# Nanobody variants against a Streptomyces RelE/ParE family toxin

The target is a type II toxin-antitoxin system RelE/ParE family toxin from Streptomyces.

Target sequence: MTLTPHFTPAARHHLGSLPRPSAMRVLAALTAVAEDPSAPHPDTVNIGTTPGLFRLRVEGQRLACLVRGGELLVLAARAADRR

Starting nanobody (VHH) sequence, numbered sequentially along the chain: QVQLQESGGGLVQAGGSLRLSCTTSGRISSNYIISWFRQAPGEEREFVGAIRWSDDKTYYADSVKGRFTISRDNAKNTFYLQMNSLKTEDTAVYYCAARGYIQSPADTGKTYWGQGTQVTVSS

Predicted complex (target, then binder):
Amino acid sequence: MTLTPHFTPAARHHLGSLPRPSAMRVLAALTAVAEDPSAPHPDTVNIGTTPGLFRLRVEGQRLACLVRGGELLVLAARAADRR
Amino acid sequence: QVQLQESGGGLVQAGGSLRLSCTTSGRISSNYIISWFRQAPGEEREFVGAIRWSDDKTYYADSVKGRFTISRDNAKNTFYLQMNSLKTEDTAVYYCAARGYIQSPADTGKTYWGQGTQVTVSS
């Protein structure tokens, strides 16, 4: 059950602004979800009561994502706040 | 209203073994992933491993791979963490947790946590 990733223009732009090693690790985490969304993915947190909506935290970035219709939609990406 | 309770923690010598249990009640179903986490004082909670309810596939953090084994009693709502070759670095409070798969009917955004059980490994 492999999902097809899609990025909003804003998410794509933000990820393109990252250092290449960080962008690659973010993409690897997204690919892992796309390949098997039923795995534990400990870097994710489900959001609210909307099925398929989750937040991924990786490499100091916070991504809002939605799994729907065979797709993994990356809706937004931003740097995670410091504590 | 999902409840999880860990048991089996205690004091054990380095090199020893210990088995933790996680008993679940309430609306835990095959749409859930059961995970073990641990937290040492002053540190962030660390993923230890997980078992996917639907097919019993297991996942482990690199730090415990080969030493820890997760299993399930199919006749009961109980999950086990078998810890072998224990090191002082494994000293922590161990938690079991349950959450629904991404995209599953149980995907409600809520993670259910147990109260934790202390594991202390002495040298």
């Amino acid at each position: 059950m492999t999902l097809t990733p899609h990025f909003t223009p804003a998410a794509r732009h933000h990820l393109g602004s990252l250092p290449r090693p960080s962008a690659m690790r973010v993409l690897a985490a997204l690919t892992a979800v796309a390949e098997d969304p039923s795995a534990p993915h400990p870097d994710t947190v489900n959001i609210g009561t909307t099925p398929g909506l989750f937040r991924l935290r990786v490499e100091g970035q916070r991504l809002a994502c939605l799994v729907r219709g065979g797709e993994l939609l990356v809706l937004a990406a931003r740097a995670a706040d410091r504590r | 209203q999902v409840q999880l309770q860990e048991s089996g923690g205690g004091l054990v010598q380095a090199g020893g073994s210990l088995r933790l249990s996680c008993t679940t009640s309430g609306r835990i179903s095959s749409n859930y992933i059961i995970s073990w986490f641990r937290q040492a004082p002053g540190e962030e909670r660390e993923f230890v491993g997980a078992i996917r309810w639907s097919d019993d596939k297991t996942y482990y953090a690199d730090s415990v791979k080969g030493r820890f084994t997760i299993s399930r009693d199919n006749a009961k709502n109980t999950f086990y963490l078998q810890m072998n070759s224990l090191k002082t670095e494994d000293t922590a409070v161990y938690y079991c947790a349950a959450r629904g798969y991404i995209q599953s009917p149980a995907d409600t955004g809520k993670t259910y946590w147990g109260q934790g059980t202390q594991v202390t490994v002495s040298s």

All structures and binding effects described here are computed, not measured.

## R99N

Predicted affinity for the target decreases after R99N, with the starting design as the parent sequence. In the binder's CDR3, Arg99 hydrogen bonds to target Thr44 and Asn46, both strand residues, and to the Thr44 backbone. The asparagine candidate has no reliable modelled pose. Although asparagine can donate hydrogen bonds, it probably lacks the reach to replace those of arginine. The parent is retained.

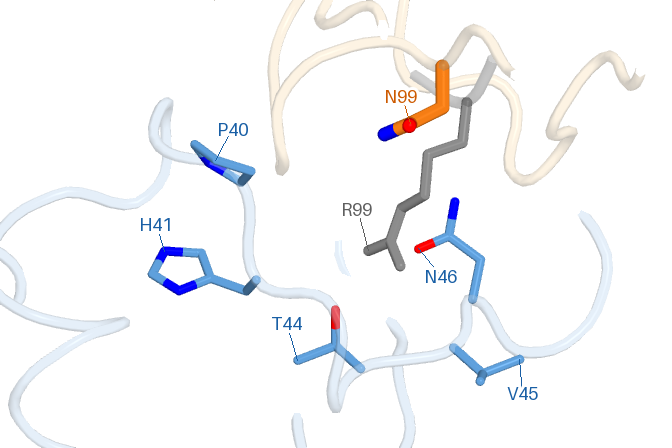
R99N near target Pro40, His41, Thr44 and Asn46, with the old side chain gray, the new one orange and target residues blue. Dashes in these pictures mark polar contacts in a single prediction; some don't hold up in repeat predictions, and the text doesn't count them.

## I102Y

The computed binding verdict on I102Y is unfavorable. Binder Ile102, also in CDR3, rests against a nonpolar patch formed by target Pro37, Phe54 and Val67. With tyrosine, the placement of the binder becomes uncertain. The patch may fit the compact, branched isoleucine more closely than a long aromatic side chain with a polar tip. Ile102 is kept.

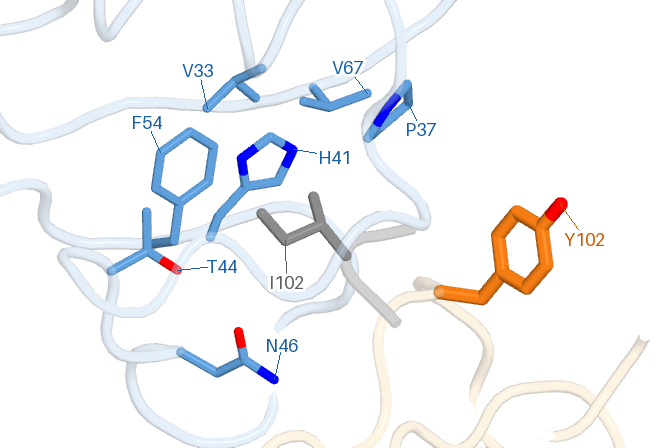
I102Y laid onto the parent's pose, with target residues including Pro37, Phe54 and Val67.

## A50I

As a variant of the parent sequence, A50I is predicted to be a weaker binder. The methyl group of Ala50, in the binder's CDR2, lies against Pro40 in a target loop. No dependable pose emerges for the isoleucine candidate. A plausible reading is that alanine already fills the available space, so extra hydrophobic bulk crowds the proline. The mutation is dropped.

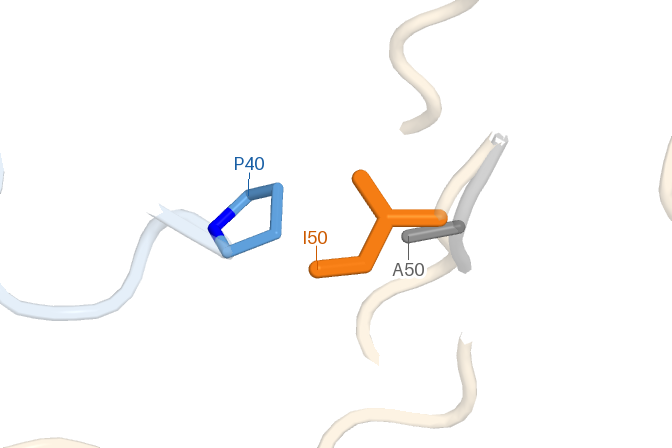
A50I beside target Pro40.

## Q103Y

The binder is altered by Q103Y, and its modelled grip on the target stays about the same. Gln103 in CDR3 contacts target Val67; tyrosine keeps that contact and also reaches target Met1 and Pro37. The ring appears to be accommodated, but its wider footprint brings no clear advantage, and the parent sequence is unchanged.

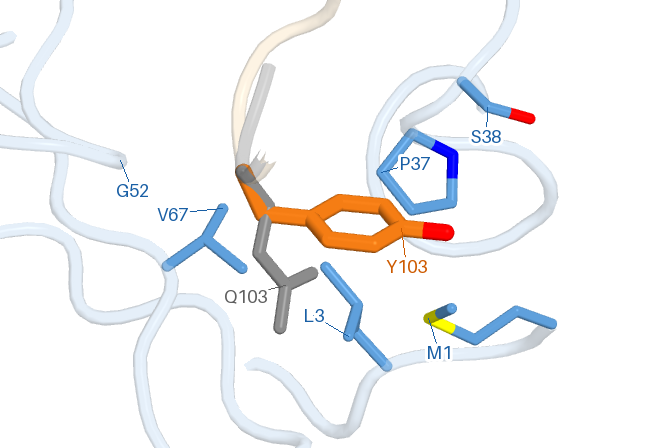
Q103Y with target residues including Met1, Pro37 and Val67.

## I34L

Relative to the parent sequence, predicted affinity increases with I34L. Neither isoleucine nor leucine at this CDR1 position makes a persistent contact with the target. Elsewhere, binder Gln103 gains a contact with target Pro37. Moving the side-chain branch may adjust packing inside the nanobody and thus the presentation of its loops, although the contacts do not establish a cause. I34L is carried forward.

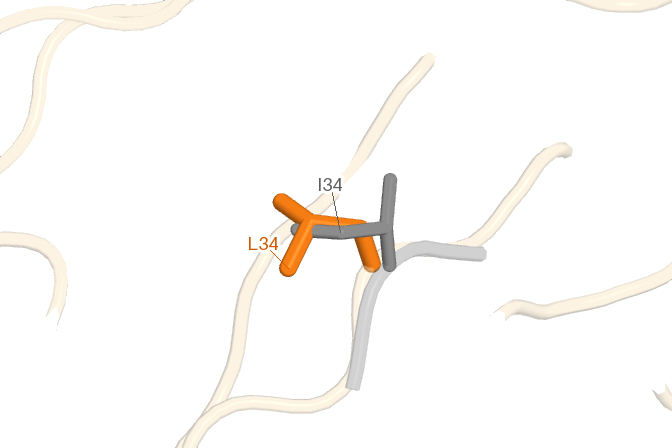
I34L, with no target residue close enough to be drawn.

## R52N

For R52N on the I34L parent, the computed verdict is much poorer binding. Arg52 in the binder's CDR2 forms a salt bridge with target Asp36, and both hydrogen bonds to and leans on target Ser38. The candidate cannot be placed reliably. Asparagine is neutral and shorter, so it cannot supply the charge pairing and probably falls short of this loop. Arg52 stays.

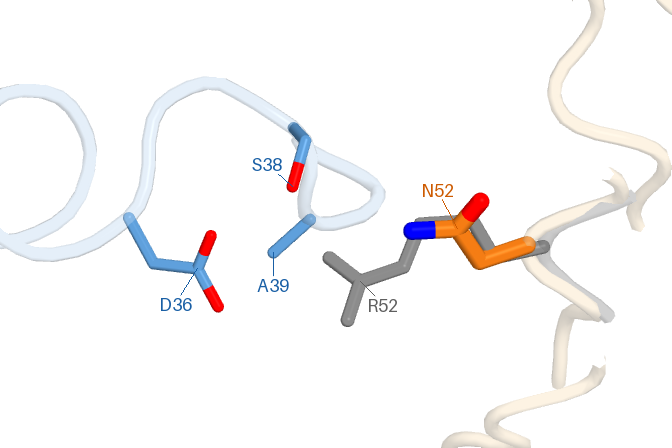
R52N near target Asp36, Ser38 and Ala39.

## I33T

The I33T candidate is expected to be a far weaker binder than the parent sequence. Binder Ile33 in CDR1 is one of the side chains gathered around target Pro40, and the threonine variant has no well-defined pose. Threonine preserves the beta branch but is smaller and carries a hydroxyl, which likely makes it a poorer partner for the nonpolar proline ring. It is not adopted.

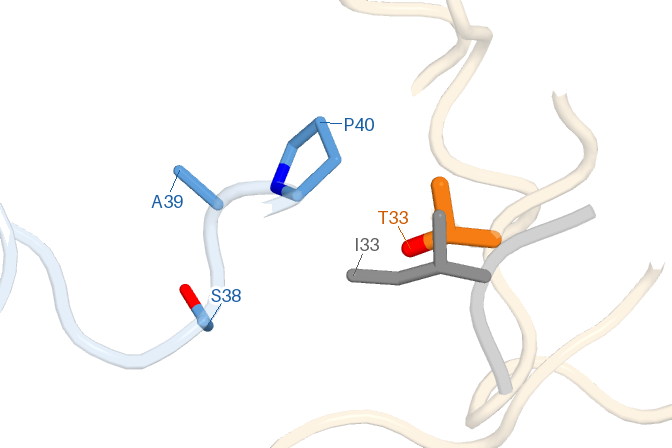
I33T beside target Ser38, Ala39 and Pro40.

## Q103V

Altering the binder by Q103V loosens its predicted hold on the target. Valine touches target Pro37 and Val67, as glutamine does in the parent, but neighboring binder Ile102 loses its contact with Val67. A short, purely aliphatic side chain may seat this part of CDR3 less well even when its own partners are unchanged. Gln103 is retained.

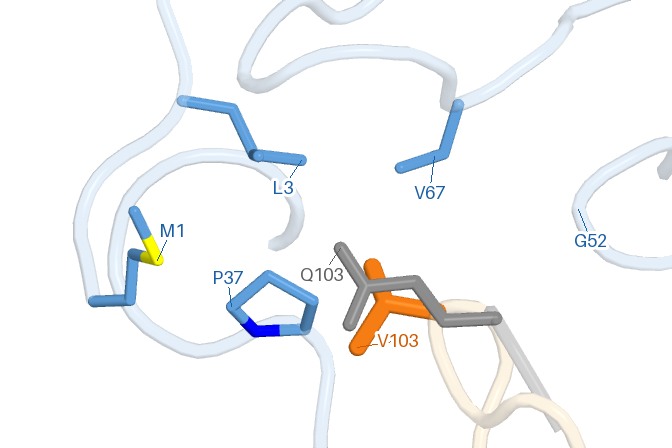
Q103V with target residues including Pro37, Gly52 and Val67.

## I102L

Computed affinity falls sharply from that of the parent sequence following I102L. In this parent, binder Ile102 sits among target Pro37, Thr44, Phe54 and Val67, whereas the leucine candidate yields no trustworthy pose. The two side chains are isomers of similar hydrophobicity, which suggests that the site is sensitive to shape, including where the chain branches. The parent stands.

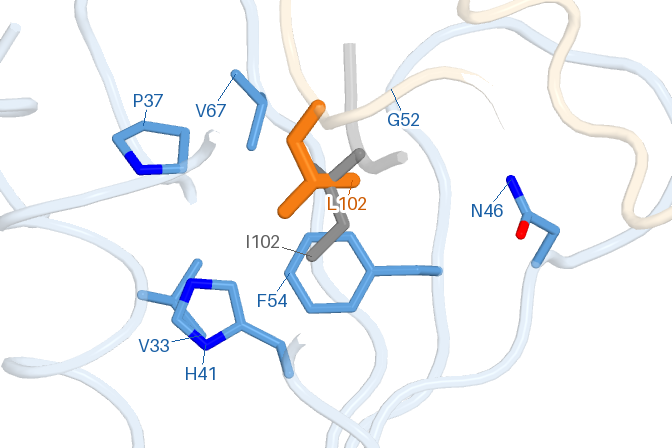
I102L among target residues including Pro37, Phe54 and Val67.

## Y101R

The modelled verdict on Y101R is improved binding. Arginine at this CDR3 position lies against target Ser38, just as tyrosine does. The differences appear nearby: binder Pro105 gains contacts with target Thr49 and Pro51, while binder Ile102 gives up those with target Thr44 and Val67. The benefit may come from CDR3 settling toward the target loop that carries Pro51, since no salt bridge appears for the new charge. The parent sequence becomes I34L+Y101R.

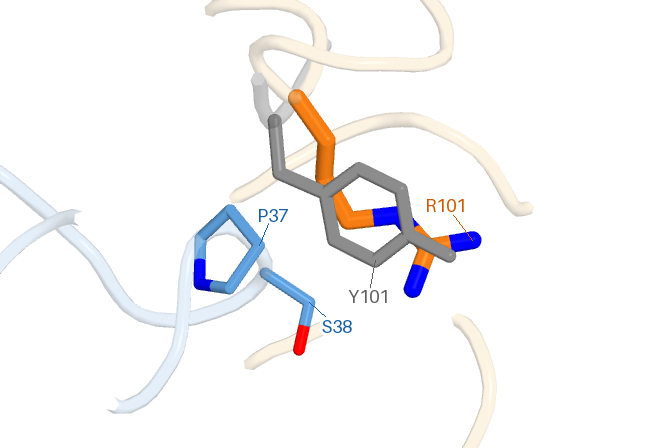
Y101R beside target Pro37 and Ser38.

## P105K

As a variant of this new parent, P105K is predicted to bind far more weakly. Pro105 in the binder's CDR3 nestles against target Asn46, Thr49 and Pro51, but lysine makes no lasting target contact. Binder Ile102 regains target Val67, and binder Gly109 forms a backbone hydrogen bond with target Gly48. These gains apparently cannot offset the loss of proline's compact, rigid ring, and Pro105 is kept.

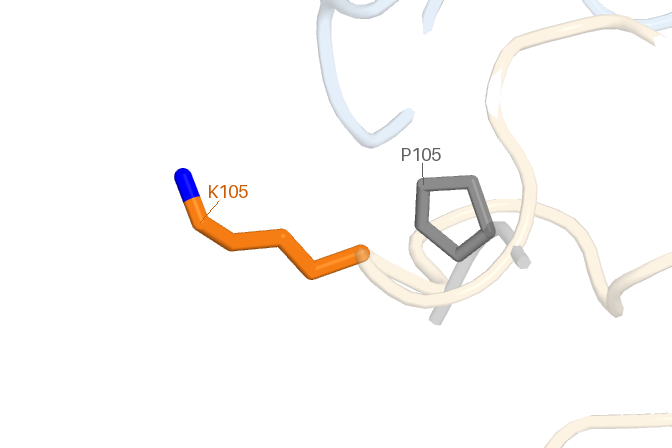
P105K with the parent binder laid onto the new pose and no target residue near enough to be drawn.

## Q103L

With Q103L, the binder's computed grip on the target slackens. Leucine preserves glutamine's contacts with target Pro37 and Val67, and binder Ile102 adds one with target Thr44, so the contacts do not explain the decline. Together with the valine and tyrosine candidates, the result hints that this position prefers a longer side chain with a polar end. The mutation is set aside.

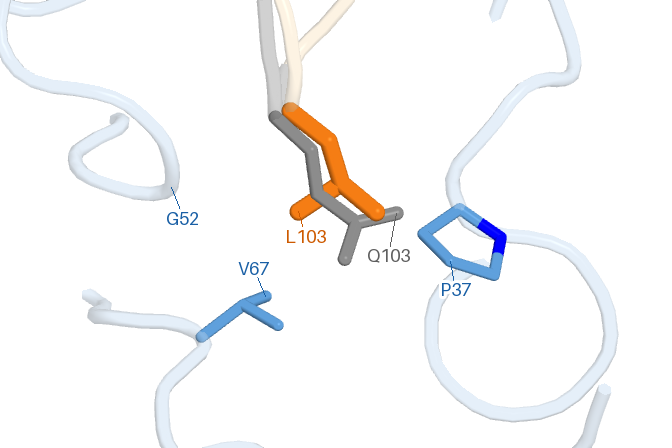
Q103L near target Pro37, Gly52 and Val67.

## P105Y

Predicted affinity drops steeply after P105Y, with the parent sequence as reference. Of proline's target partners, tyrosine keeps Pro51 but loses Asn46 and Thr49. Binder Ile102 also loses its packing and backbone hydrogen bond with target Gly52, although it gains target Val67 and binder Gly109 bonds to the backbone of target Gly48. The bulky replacement seems to disturb the seating of CDR3 beyond its own position. The parent is unchanged.

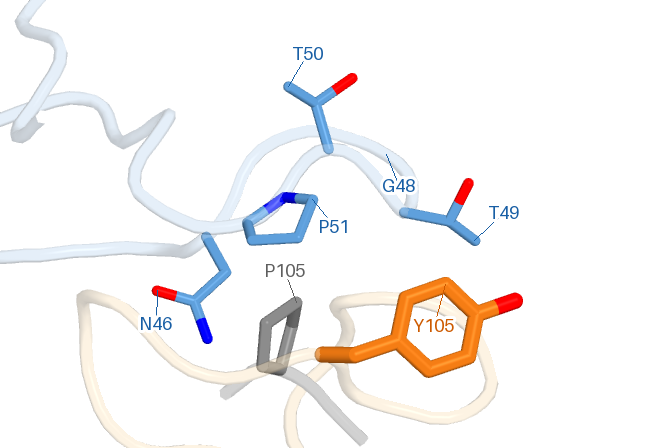
P105Y with target residues including Asn46, Thr49 and Pro51.

## A106S

For A106S, the computed verdict is greatly improved binding. Alanine and serine at this CDR3 position both only graze target Thr49, but the backbone of binder Arg101 gains a hydrogen bond to target Asn46. The small polar side chain may favor a loop conformation that permits this bond, though its own contacts do not account for so large an effect. The parent sequence becomes I34L+Y101R+A106S.

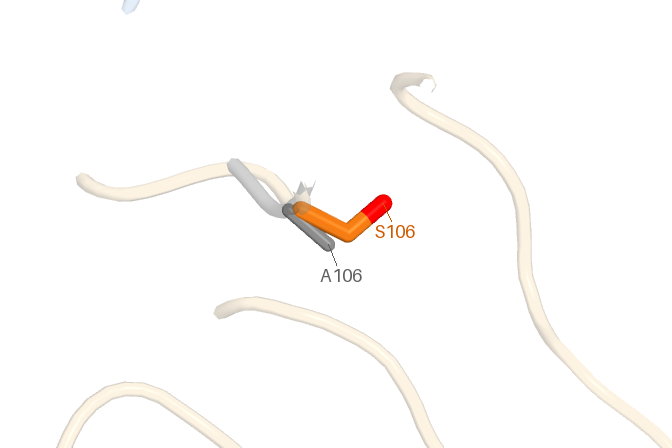
A106S, with no target residue close enough to be drawn.

## R52N on the I34L+Y101R+A106S parent

On the updated parent sequence, R52N is predicted to give a weaker binder. Asparagine merely brushes target Ser38 and Pro40, without arginine's salt bridge to target Asp36 or its hydrogen bond to Ser38. Binder Phe47 loses contact with Pro40, and a backbone hydrogen bond to target Asn46 passes from binder Gly100 to Ile102. A decline in both backgrounds supports the value of a long, positively charged side chain here. Arg52 is retained.

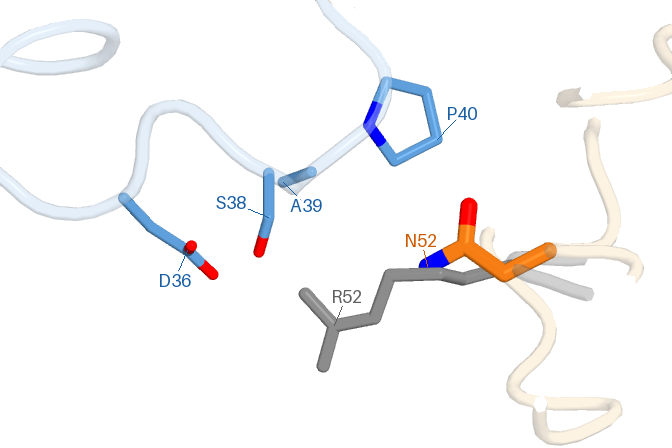
R52N near target Asp36, Ser38, Ala39 and Pro40.

## I102V

The binder is altered by I102V, and its expected grip is greatly loosened. In the current parent, binder Ile102 lies against target Gly52 and Phe54 and shares a backbone hydrogen bond with Gly52. The valine candidate's pose is uncertain. Valine keeps the beta branch but is one carbon smaller, so alongside the leucine and tyrosine results it implies that both size and branching matter. Ile102 stays.

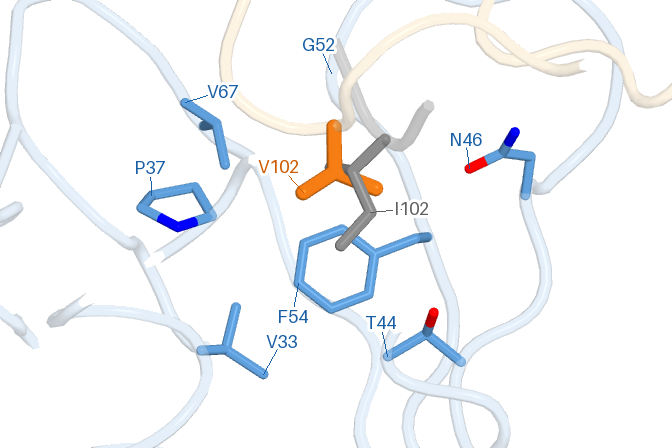
I102V among target residues including Gly52, Phe54 and Val67.

## Y59H

Modelled affinity decreases greatly from that of the parent sequence with Y59H. Tyr59 in the binder's CDR2 covers target Ala39 and Pro40, whereas histidine touches only Pro40. Binder framework residues Phe37 and Phe47 also lose contact with target Pro42 and Pro40, respectively. Other adjustments, including a hydrogen bond from binder Arg52 to the backbone of target Ser38, do not compensate. The smaller, more polar ring probably supports this loop less well, and the mutation is dropped.

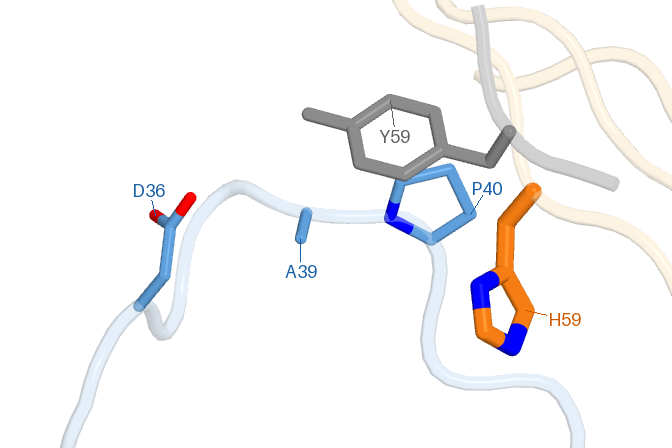
Y59H beside target Asp36, Ala39 and Pro40.

## Y59A

The predicted verdict on Y59A is much worse binding. The pose shifts, and alanine meets target Pro42 instead of tyrosine's partners, Ala39 and Pro40. Binder Phe47 and Ala50 both lose Pro40, while binder Phe37 trades target Pro42 for Val45. Target Arg57 gains a salt bridge with binder Glu44 and a hydrogen bond with the backbone of binder Arg45. This rearrangement suggests that the tyrosine ring helps keep the interface in register. Tyr59 is kept.

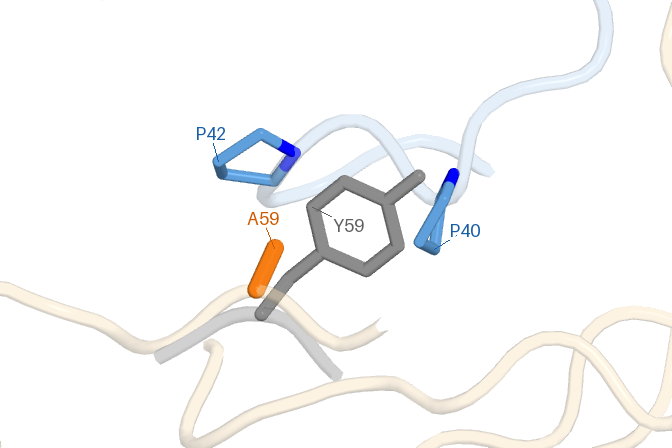
Y59A near target Pro40 and Pro42, with the parent binder laid onto the new pose.

## P105A

As a variant of the parent sequence, P105A is computed to be a far weaker binder. Proline contacts target Asn46, Thr49 and Pro51, while alanine only skims Pro51. The backbone hydrogen bond from binder Arg101 to target Asn46 disappears, although binder Ile102 picks up target Thr44 and Val67. Because small, aromatic and charged replacements all fare poorly, proline likely contributes both a fitted surface and backbone restraint. The parent is retained.

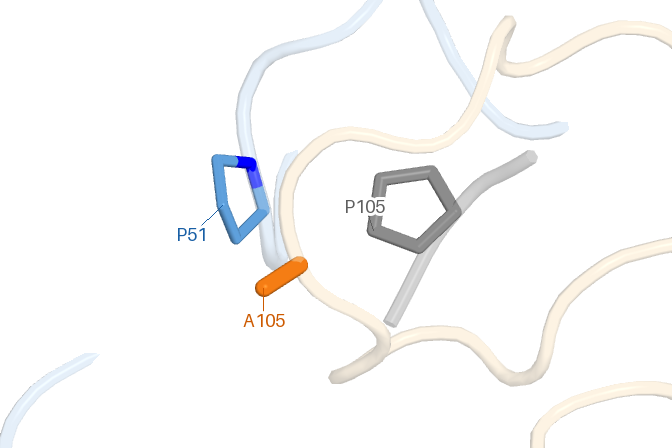
P105A beside target Pro51, with the parent binder laid onto the new pose.

## I34L+Y101R+A106S

The highest-ranked design is I34L+Y101R+A106S. It is predicted to bind far better than the starting nanobody, and its interface is modelled with confidence.

Final sequence: QVQLQESGGGLVQAGGSLRLSCTTSGRISSNYILSWFRQAPGEEREFVGAIRWSDDKTYYADSVKGRFTISRDNAKNTFYLQMNSLKTEDTAVYYCAARGRIQSPSDTGKTYWGQGTQVTVSS

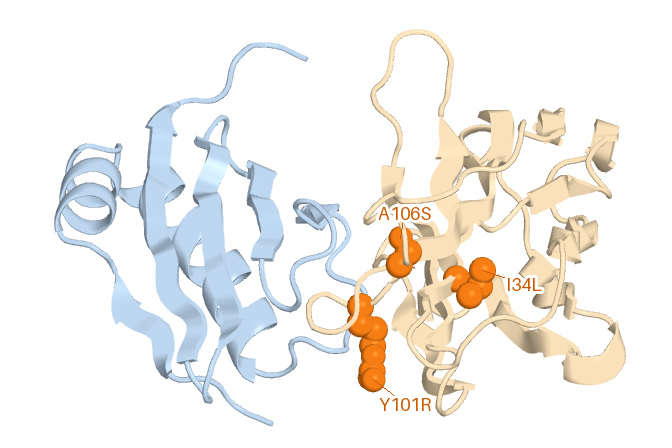
The whole final complex, with the target pale blue, the binder pale orange and the side chains changed by I34L+Y101R+A106S as orange spheres.

## What the predictions favor for this target

The predictions favor a snug, largely nonpolar cradle for target Pro40 and Pro42. The binder supplies it through aliphatic Ile33, small Ala50 and the aromatic rings of Phe37, Phe47 and Tyr59, although the phenylalanines are not tested by mutation. Long, positively charged hydrogen-bond donors are preferred alongside it: binder Arg52 for target Asp36 and Ser38, and binder Arg99 for target Thr44, Asn46 and the backbone at Pro40, His41 and Thr44.

In CDR3, the models favor isoleucine at binder position 102, against target Gly52 and Phe54, and proline at 105, against target Asn46, Thr49 and Pro51. The backbone of binder residues 100 to 102 adds hydrogen bonds to target Asn46 and Gly52. Binder position 103 accepts glutamine or tyrosine beside target Pro37 and Val67. Binder Leu34, Arg101 and especially Ser106 each improve predicted binding, apparently through the way CDR3 is seated.

The binder changes that the predictions argue against are asparagine in place of Arg52 or Arg99, added bulk at Ala50, smaller or more polar side chains at Ile33 and Tyr59, branched aliphatic residues at Gln103, and replacement of Ile102 or Pro105, even by residues of similar size.